Target, the molybdopterin-guanine dinucleotide biosynthesis protein B from bacteria (possibly one domain of it): MKSLVHIVGKKNHGKTTLIEELIAEFVRRGMRIGTIKHSSHRHELDAPGKDSHRHRQAGGSPAAVVTPETIGVFLPRAADKDFYGVLSPLYAACDLILVEGDIDGPGLKIEVWRRGLDTVPYAAEGRDIHAVVTDDPVEVRAPRWSRRDVAALADKILATVVARRPEKA
Starting binder, a 75-residue minibinder: GSDRSVWTLRIIVILFTEDGYDEYEVFVTFLSESADGLTDDELEEIFESVEEFLEALPEYAEGEYIVTVQLINDN

Backbone model:
Amino acid sequence: MKSLVHIVGKKNHGKTTLIEELIAEFVRRGMRIGTIKHSSHRHELDAPGKDSHRHRQAGGSPAAVVTPETIGVFLPRAADKDFYGVLSPLYAACDLILVEGDIDGPGLKIEVWRRGLDTVPYAAEGRDIHAVVTDDPVEVRAPRWSRRDVAALADKILATVVARRPEKA
Amino acid sequence: GSDRSVWTLRIIVILFTEDGYDEYEVFVTFLSESADGLTDDELEEIFESVEEFLEALPEYAEGEYIVTVQLINDN
């Protein structure tokens, strides 16, 4: 698996927007960028393809949402395999992989934080955060990187990834 | 063609659980070498990557999931 960079932060601190801007910047530089977003939901009634799922749970005939791109399969929530490893074929040619969230996952953690949401950054809570992206005052040991200049932020991310990579294939 | 096109391979994986589901949105975004489509080499690489992923997914999974695969021209 190529280097994973997790963009983390508490709700509404701007993770998704920063990731979109970073993708645009890295692609402008000619890079191939993978991204991953994981969301957990507690009620299956909101799931895409829920008619197929409910029919199977109730013991009815198998039903599927059938499109050229869709295969209906159910998985246990606590699967023990490394899902990032399963994704390796998709990311083999990527220069970088950005993961939205998953603060406990493998890889480099970069936090996005802004004042005014009555929160403390993960970096101030002792979590393993390499840098905090913010333009607001905050007391953290990790370096603070400015949010305002996305190209400079992209440079810092790439420099960190290169410094941590043992050998490039 | 001197202009390059931006493309995204989008894969959505829905993993159903007893009380809900997990959703993984997986994207690979890149510039094609071609201005108006994907080259044959780029298409072959994508199909091989998707095929390998789809072949591995059932061994990871013990239940039901949904996979959506799209190629999106972002220009």
């Amino acid at each position: 698996m190529k280097s994973l960079v997790h963009i983390v932060g508490k709700k509404n601190h701007g993770k998704t927007t920063l990731i979109e801007e970073l993708i645009a910047e890295f692609v402008r530089r000619g890079m191939r960028i993978g991204t991953i977003k994981h969301s957990s939901h507690r009620h299956e009634l909101d799931a895409p393809g829920k008619d197929s799922h409910r029919h199977r749970q109730a013991g009815g005939s198998p039903a599927a949402v059938v499109t050229p791109e869709t295969i209906g399969v159910f998985l246990p929530r606590a699967a023990d395999k490394d899902f990032y490893g399963v994704l390796s074929p998709l990311y083999a040619a990527c220069d970088l992989i950005l993961v939205e969230g998953d603060i406990d996952g493998p890889g480099l953690k970069i936090e996005v934080w802004r004042r005014g949401l009555d929160t403390v950054p993960y970096a101030a809570e002792g979590r393993d955060i390499h840098a905090v992206v913010t333009d607001d005052p905050v007391e953290v040991r990790a370096p603070r990187w400015s949010r305002r200049d996305v190209a400079a932020l992209a440079d810092k991310i790439l420099a960190t990834v290169v410094a941590r990579r043992p050998e490039k294939a | 063609g001197s202009d390059r096109s931006v493309w995204t391979l989008r894969i959505i994986v829905i993993l159903f659980t007893e009380d809900g589901y997990d959703e993984y949105e997986v994207f690979v975004t890149f510039l094609s070498e071609s201005a108006d489509g994907l080259t044959d080499d780029e298409l072959e690489e994508i199909f091989e990557s998707v095929e390998e992923f789809l072949e591995a997914l059932p061994e990871y999974a013990e239940g039901e999931y949904i996979v959506t695969v799209q190629l999106i021209n972002d220009n």

The site on the target combines a strand, Arg32 to Arg42, with a helix running from Phe83 to Tyr91. The binder's second strand, roughly Tyr21 to Leu31, pairs with the target strand backbone to backbone, while its first strand and first helix lay mostly greasy side chains over the target's Phe83, Val86, Leu87 and Leu90. Charge gathers at the edges, where binder Asp22 meets target Arg77 and binder Glu45 meets target Arg32. The poses and the binding changes alike come from a structure prediction model's view of each interface; nothing here is measured.

The first variant carries Y24W on the pairing strand and E52A on the helix. Predicted affinity improves over the starting design. Tyr24 lies against the target's His38 and Phe83; Trp24 keeps both and adds Ile36 and Tyr84. Residue 52 stays against Pro89 after the swap. The wider aromatic surface of tryptophan plausibly helps, though E52A travels with it and could share the credit. Both swaps carry forward.

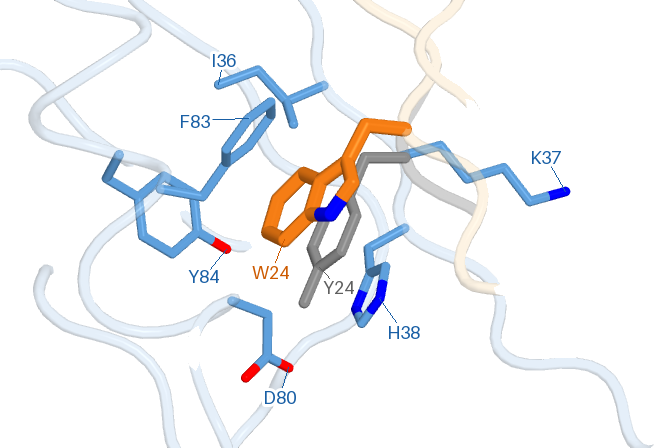
Close-up of Y24W near target residues Ile36, His38, Phe83 and Tyr84, with the old side chain gray, the new one orange and the target's residues blue. Each close-up shows one of several predicted models, with close polar atoms joined by dashes; the description keeps to bonds found in a majority of the models.

Next come E18D in a loop and F53Y on the helix. The effect on predicted binding is strongly detrimental, and the running best stands. Phe53 sits among the target's Val86, Leu87 and Leu90, whereas Glu18 has no lasting contact with the target. The variant has no dependable predicted pose, so its new contacts can't be read. Tyrosine's added hydroxyl may be unwelcome in such a greasy spot, but the pair isn't separated.

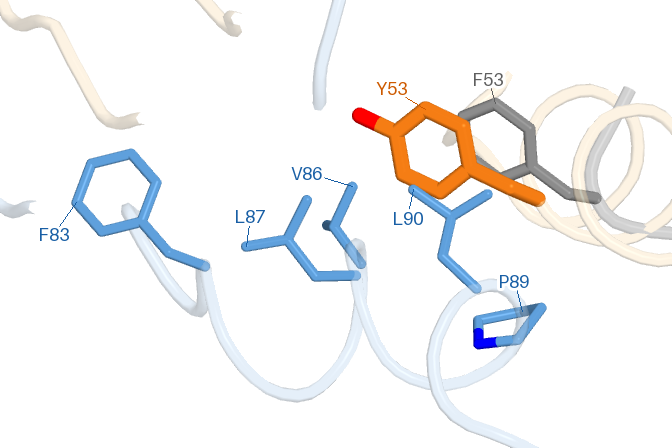
Close-up of F53Y with target residues Val86, Leu87, Pro89 and Leu90.

The following variant puts two acids on the third strand, I66E and Q70E. Predicted binding to the target is badly impaired, and neither swap is kept. Ile66 only grazes the target's Gln57 and Gln70 only grazes Ala64, and the model finds no reliable placement for the variant. Contacts this light don't explain so large a loss.

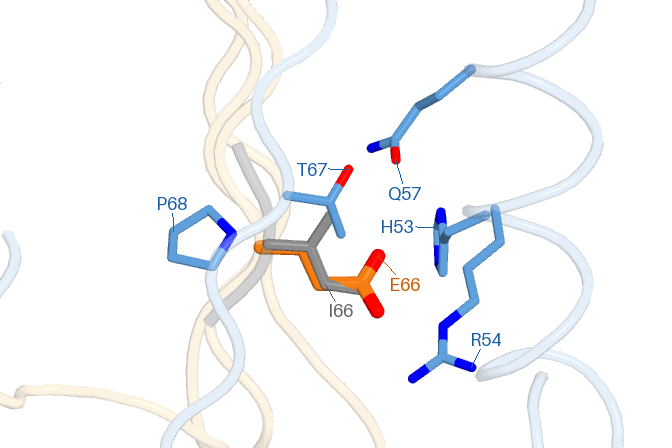
Close-up of I66E, the variant laid onto the earlier design's pose, with target residues Gln57, Thr67 and Pro68.

D19E and Y21R change the start of the pairing strand. Predicted affinity diminishes versus the running best, which remains in place. Asp19 pairs through its backbone with the target's His43, and Tyr21 pairs with His41 while also covering its side chain. In the variant Glu19 loses its contact and Arg21 merely skims Ser39, Ser40 and His41. Arginine lacks tyrosine's aromatic face, which may weaken the hold on His41, though D19E may contribute too.

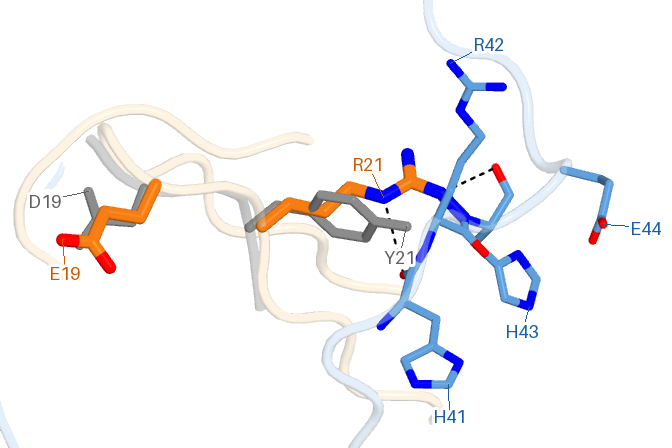
Close-up of Y21R and D19E, the old binder laid onto the new pose, with target residues His41, Arg42 and His43.

I14H on the first strand is paired with L54V on the helix. The effect on predicted binding is strongly unfavorable, so the running best is unchanged. Neither Ile14 nor Leu54 holds a steady contact with the target, and the variant yields no trustworthy pose. The interface contacts therefore leave this result unexplained.

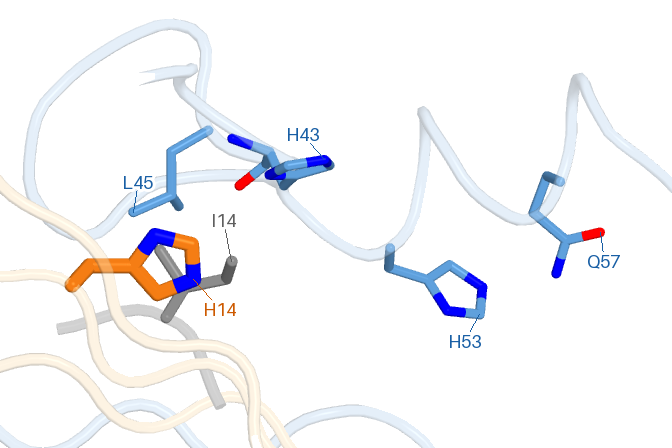
Close-up of I14H with target residues His43, Leu45, His53 and Gln57.

I11K and L31F alter two greasy positions on neighboring strands. Predicted binding is severely impaired, and both swaps are dropped. Ile11 rests on the target's Leu90 and Leu31 on Val27; afterwards the model can't settle the complex. A charged lysine facing Leu90 is a likely liability, but L31F may also play a part.

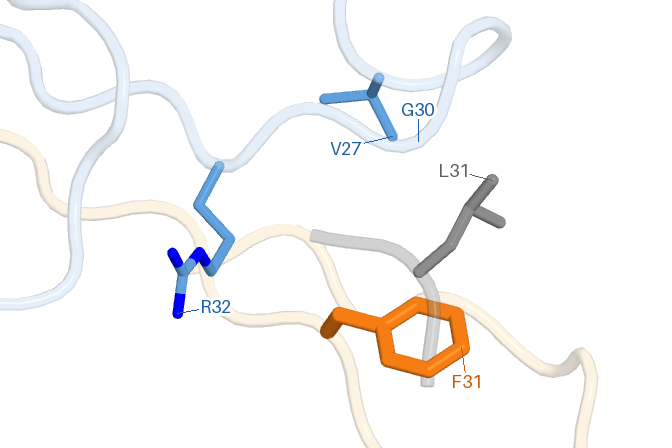
Close-up of L31F with target residues Val27, Gly30 and Arg32.

Another variant trims F30V on the pairing strand and extends V50I on the helix. Predicted affinity falls far below that of the running best, which is retained. Phe30 lies over the target's Arg32, while Val50 only brushes Leu90. No firm pose emerges. Valine is smaller and not aromatic, so it probably covers Arg32 less well, although the data don't isolate it from V50I.

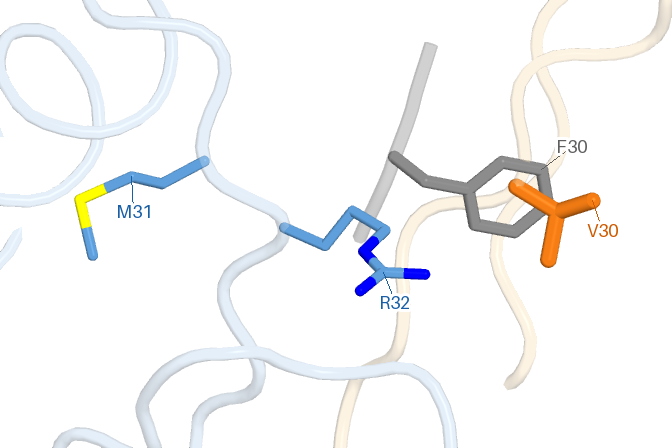
Close-up of F30V with target residues Met31 and Arg32.

F53L returns to the helix position tried earlier as tyrosine, now alongside V69I on the third strand. The effect on predicted binding is neutral, and the running best is kept. Leu53 still covers the target's Val86 and Leu90 but gives up Leu87, while Ser49 gains contact with Leu90. Residue 69 has little to do with the target either way. Leucine is as greasy as phenylalanine, which may be why the exchange is tolerated.

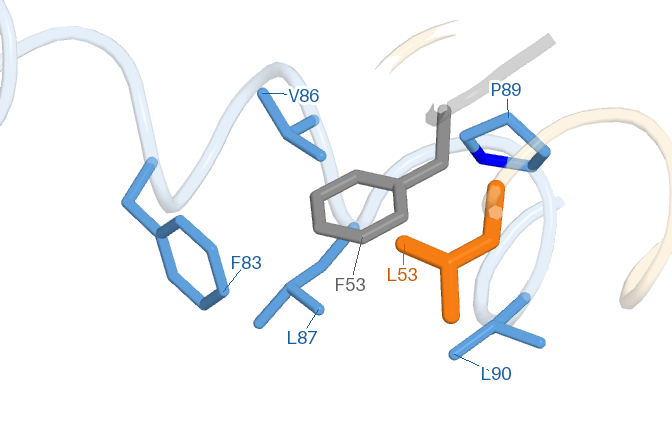
Close-up of F53L with target residues Val86, Leu87, Pro89 and Leu90.

Y21L and E23Q revisit the pairing strand. Predicted binding to the target is impaired, and neither swap is adopted. Both positions keep their backbone pairing, residue 21 with the target's His41 and residue 23 with Ser39, and Leu21 still covers His41. The pose shifts, but the listed contacts don't say why the variant does worse.

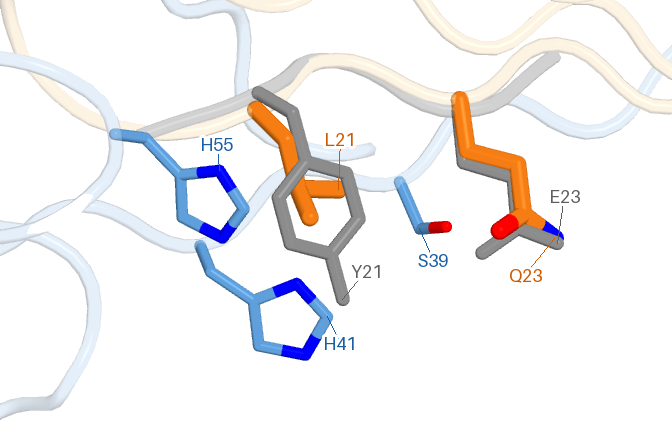
Close-up of Y21L and E23Q, the old binder laid onto the new pose, with target residues Ser39 and His41.

T29E and Y60E place two acids where the binder meets greasy surface. Predicted affinity drops sharply against the running best, which stands. Thr29 touches the target's Ile23 and Val27 and pairs by backbone with Ile33; Tyr60, on the helix, covers Phe83 and Val86. The variant has no dependable pose. Burying negative charge against these nonpolar residues is the probable problem, with no way to apportion it.

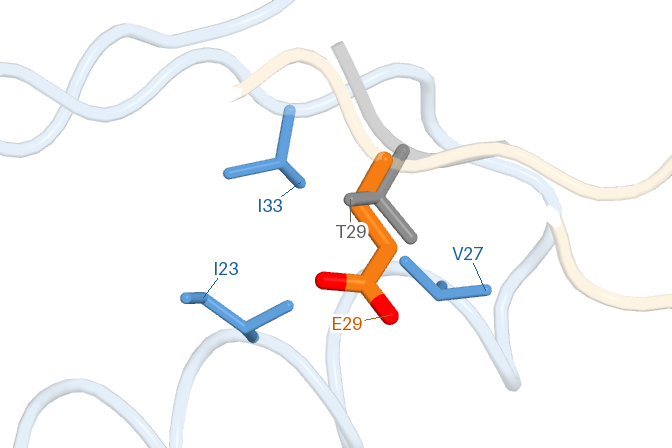
Close-up of T29E with target residues Ile23, Val27 and Ile33.

V28H and Y60S follow, the second at a position just tried as glutamate. The effect on predicted binding is heavily detrimental, and nothing carries over. Val28 covers the target's Arg32 and Cys94, and Tyr60 again covers Phe83 and Val86. Once more the predicted complex is unsettled. Serine is too small and polar to replace tyrosine's broad ring, a plausible cause that V28H prevents us from isolating.

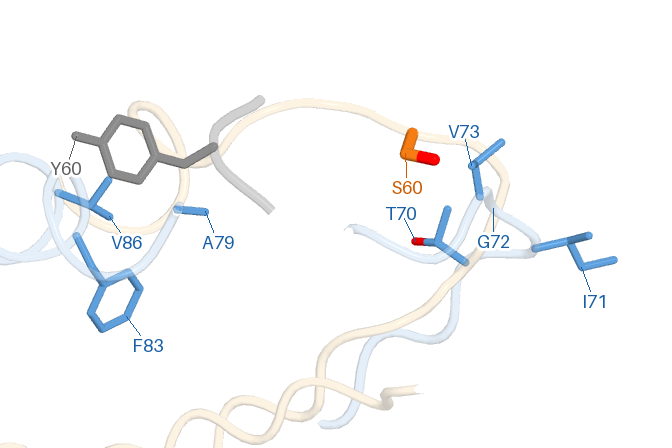
Close-up of Y60S, the variant laid onto the earlier design's pose, with target residues Phe83 and Val86.

E25K and F27S sit on the pairing strand. Predicted binding to the target is greatly improved, and this variant becomes the running best. The backbone pairing survives, residue 25 with the target's Lys37 and residue 27 with Thr35. Phe27 had covered Thr35; Ser27 hydrogen-bonds to it instead, and the pose shifts. A small polar side chain may suit Thr35 better than a large greasy one, but E25K could matter as much.

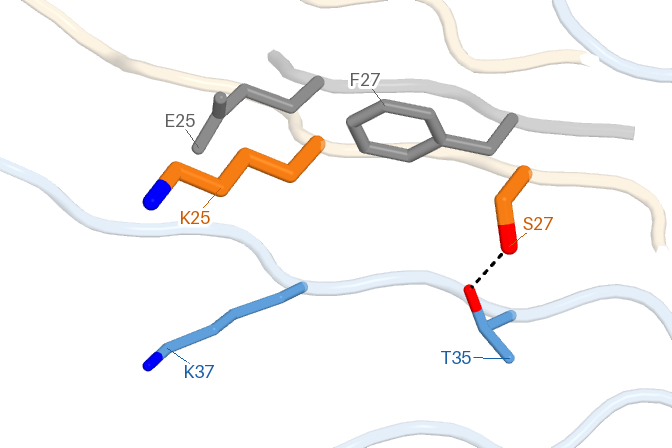
Close-up of F27S and E25K with target residues Thr35 and Lys37.

I11V and T17E both fall on the first strand. Predicted affinity improves over the running best, and both swaps carry forward. Val11 still rests on the target's Leu90, while Glu17, replacing a threonine without steady contact, reaches Arg42 and Leu75. As the pose shifts, Asp22 forms a salt bridge with Arg42 and Leu15 meets Phe83, though Ser27 loses its extra hydrogen bond to Thr35. Added negative charge near Arg42 is a reasonable explanation, not a proven one.

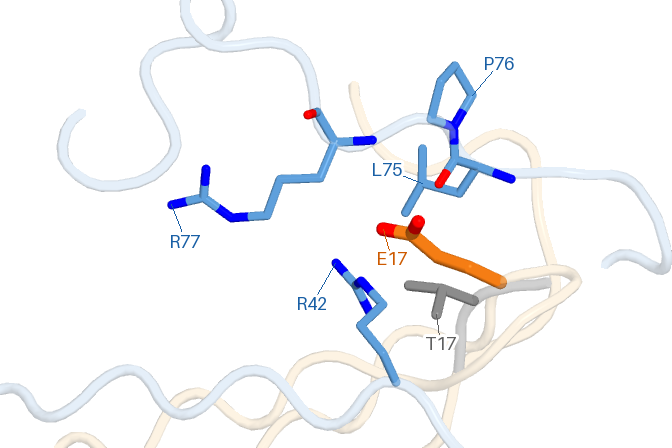
Close-up of T17E with target residues Arg42, Leu75, Pro76 and Arg77.

V26A on the pairing strand joins P58E on the helix. The effect on predicted binding is favorable, making this the running best. Val26 packs against the target's Ile36, Leu87 and Leu90, whereas Ala26 only skims its surroundings; residue 58 lacks steady contact before and after. Meanwhile Ser27 regains its hydrogen bond to Thr35, Val28 reaches Tyr91 and Leu57 reaches Val86, while Phe53 loses Pro89. The smaller alanine may let its neighbors settle closer, though P58E could also contribute.

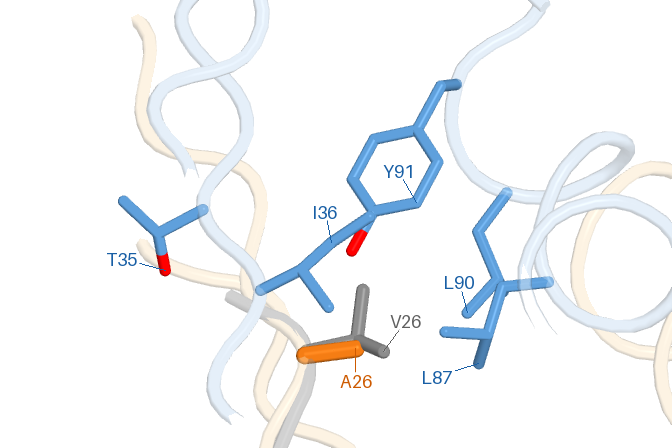
Close-up of V26A with target residues Thr35, Ile36, Leu87, Leu90 and Tyr91.

D22N and L57Q test a charged and a greasy position together. Predicted binding is severely impaired, and the running best is unchanged. Asp22 bonds to the target's His38 and Ser40 and forms a salt bridge with Arg42; Asn22 keeps only His38. Gln57 barely meets Phe83 and Val86, which Leu57 covers well. Losing the negative charge opposite Arg42 likely costs something, but L57Q may cost as much.

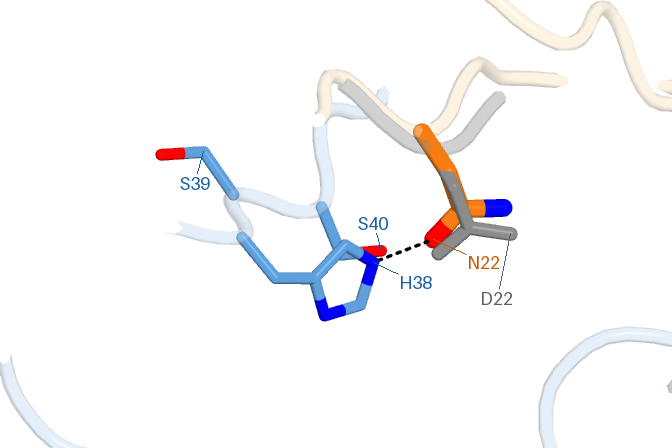
Close-up of D22N, the old binder laid onto the new pose, with target residues His38, Ser39 and Ser40.

A56P and L57F are neighbors on the helix. Predicted affinity diminishes versus the running best, so neither is kept. Ala56 gives up the target's Val86 when it becomes proline, and Phe57 trades Phe83 for Leu75. The pose shifts and Tyr60 loses both Phe83 and Val86, outweighing a few new contacts elsewhere. Proline tends to disturb helices, a possible cause, but L57F is not ruled out.

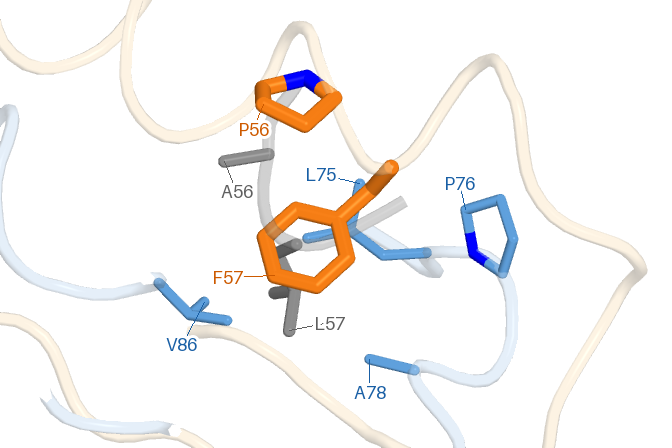
Close-up of L57F and A56P, the old binder laid onto the new pose, with target residues Leu75, Pro76 and Val86.

V11A shrinks one greasy side chain while V28W enlarges another. The effect on predicted binding is strongly detrimental, and the running best stays. Ala11 hardly reaches the target's Leu90. Trp28 keeps Arg32 and Cys94 but swaps Tyr91 for Ala93, and the pose shifts. New hydrogen bonds from Ser27 and Ser49 don't rescue it. Alanine may simply be too small to cover Leu90, with the bulk of Trp28 an equally open suspect.

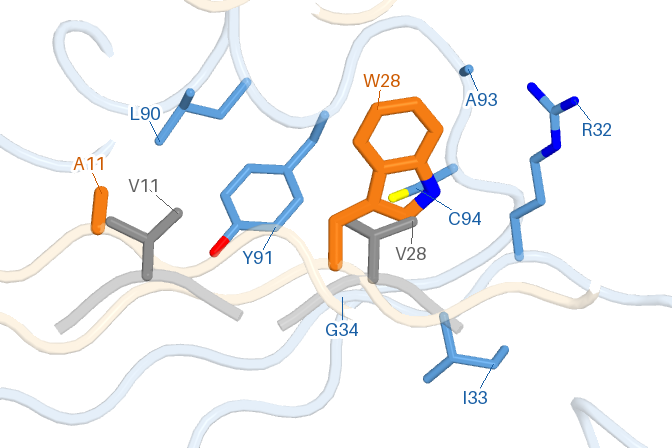
Close-up of V28W and V11A with target residues Arg32, Leu90, Tyr91, Ala93 and Cys94.

E23V and S49K change the pairing strand and the helix. Predicted binding to the target is badly impaired, and both swaps are set aside. Glu23 pairs by backbone with the target's Ser39, and Ser49 lightly touches Pro89 and Leu90. The variant has no reliable pose. Lysine's charge is a doubtful fit beside those nonpolar residues, but E23V is not cleared.

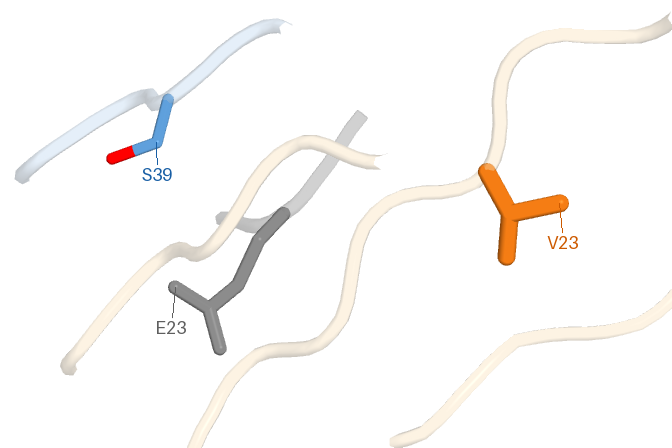
Close-up of E23V, the variant laid onto the earlier design's pose, with target residue Ser39.

The overall best is the variant that brought in V26A and P58E, on top of Y24W, E52A, E25K, F27S, I11V and T17E. Its predicted binding is far better than the starting design's, and its modelled interface is confident.

Final binder: GSDRSVWTLRVIVILFEEDGYDEWKASVTFLSESADGLTDDELEEIFESVEAFLEALEEYAEGEYIVTVQLINDN

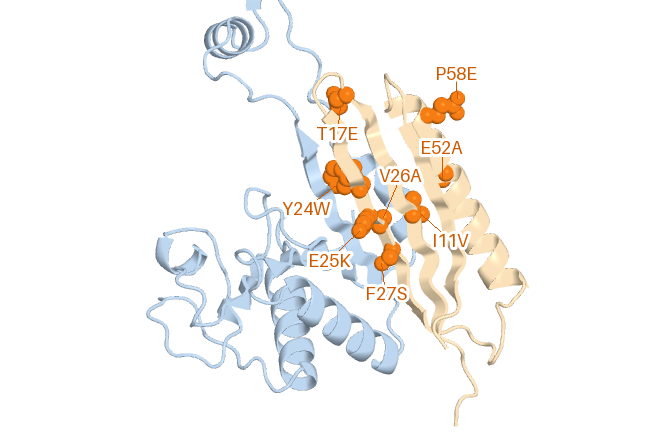
The whole final complex, target pale blue and binder pale orange, with the side chains that differ from the start shown as orange spheres.

What the predictions favor is a binder strand paired along the target's Ile33 to His43, with a helix covering Phe83 to Leu90. On the strand, position 24 suits a broad aromatic, position 27 a small polar residue beside Thr35, and position 26 a small one, each with the caveat that a second swap came along. Tyr21 is best left alone, since both variants that change it do worse. Near Arg42, acids at 17 and 22 look useful.

Against the nonpolar surface, position 11 wants a medium-sized greasy side chain: valine serves, while the variants with lysine or alanine fail. Position 53 accepts phenylalanine or leucine, and the one variant with tyrosine fares far worse. Leu57 and Tyr60 should stay, as every variant altering them loses ground, and so should Val28, where histidine and tryptophan both appear in poor variants.

Avoid charge facing Phe83, Val86 and Leu90, and be wary of proline in the helix. Be careful, too, with positions that scarcely touch the target, such as 14 and 66: variants changing them can collapse in prediction for reasons the contacts never reveal.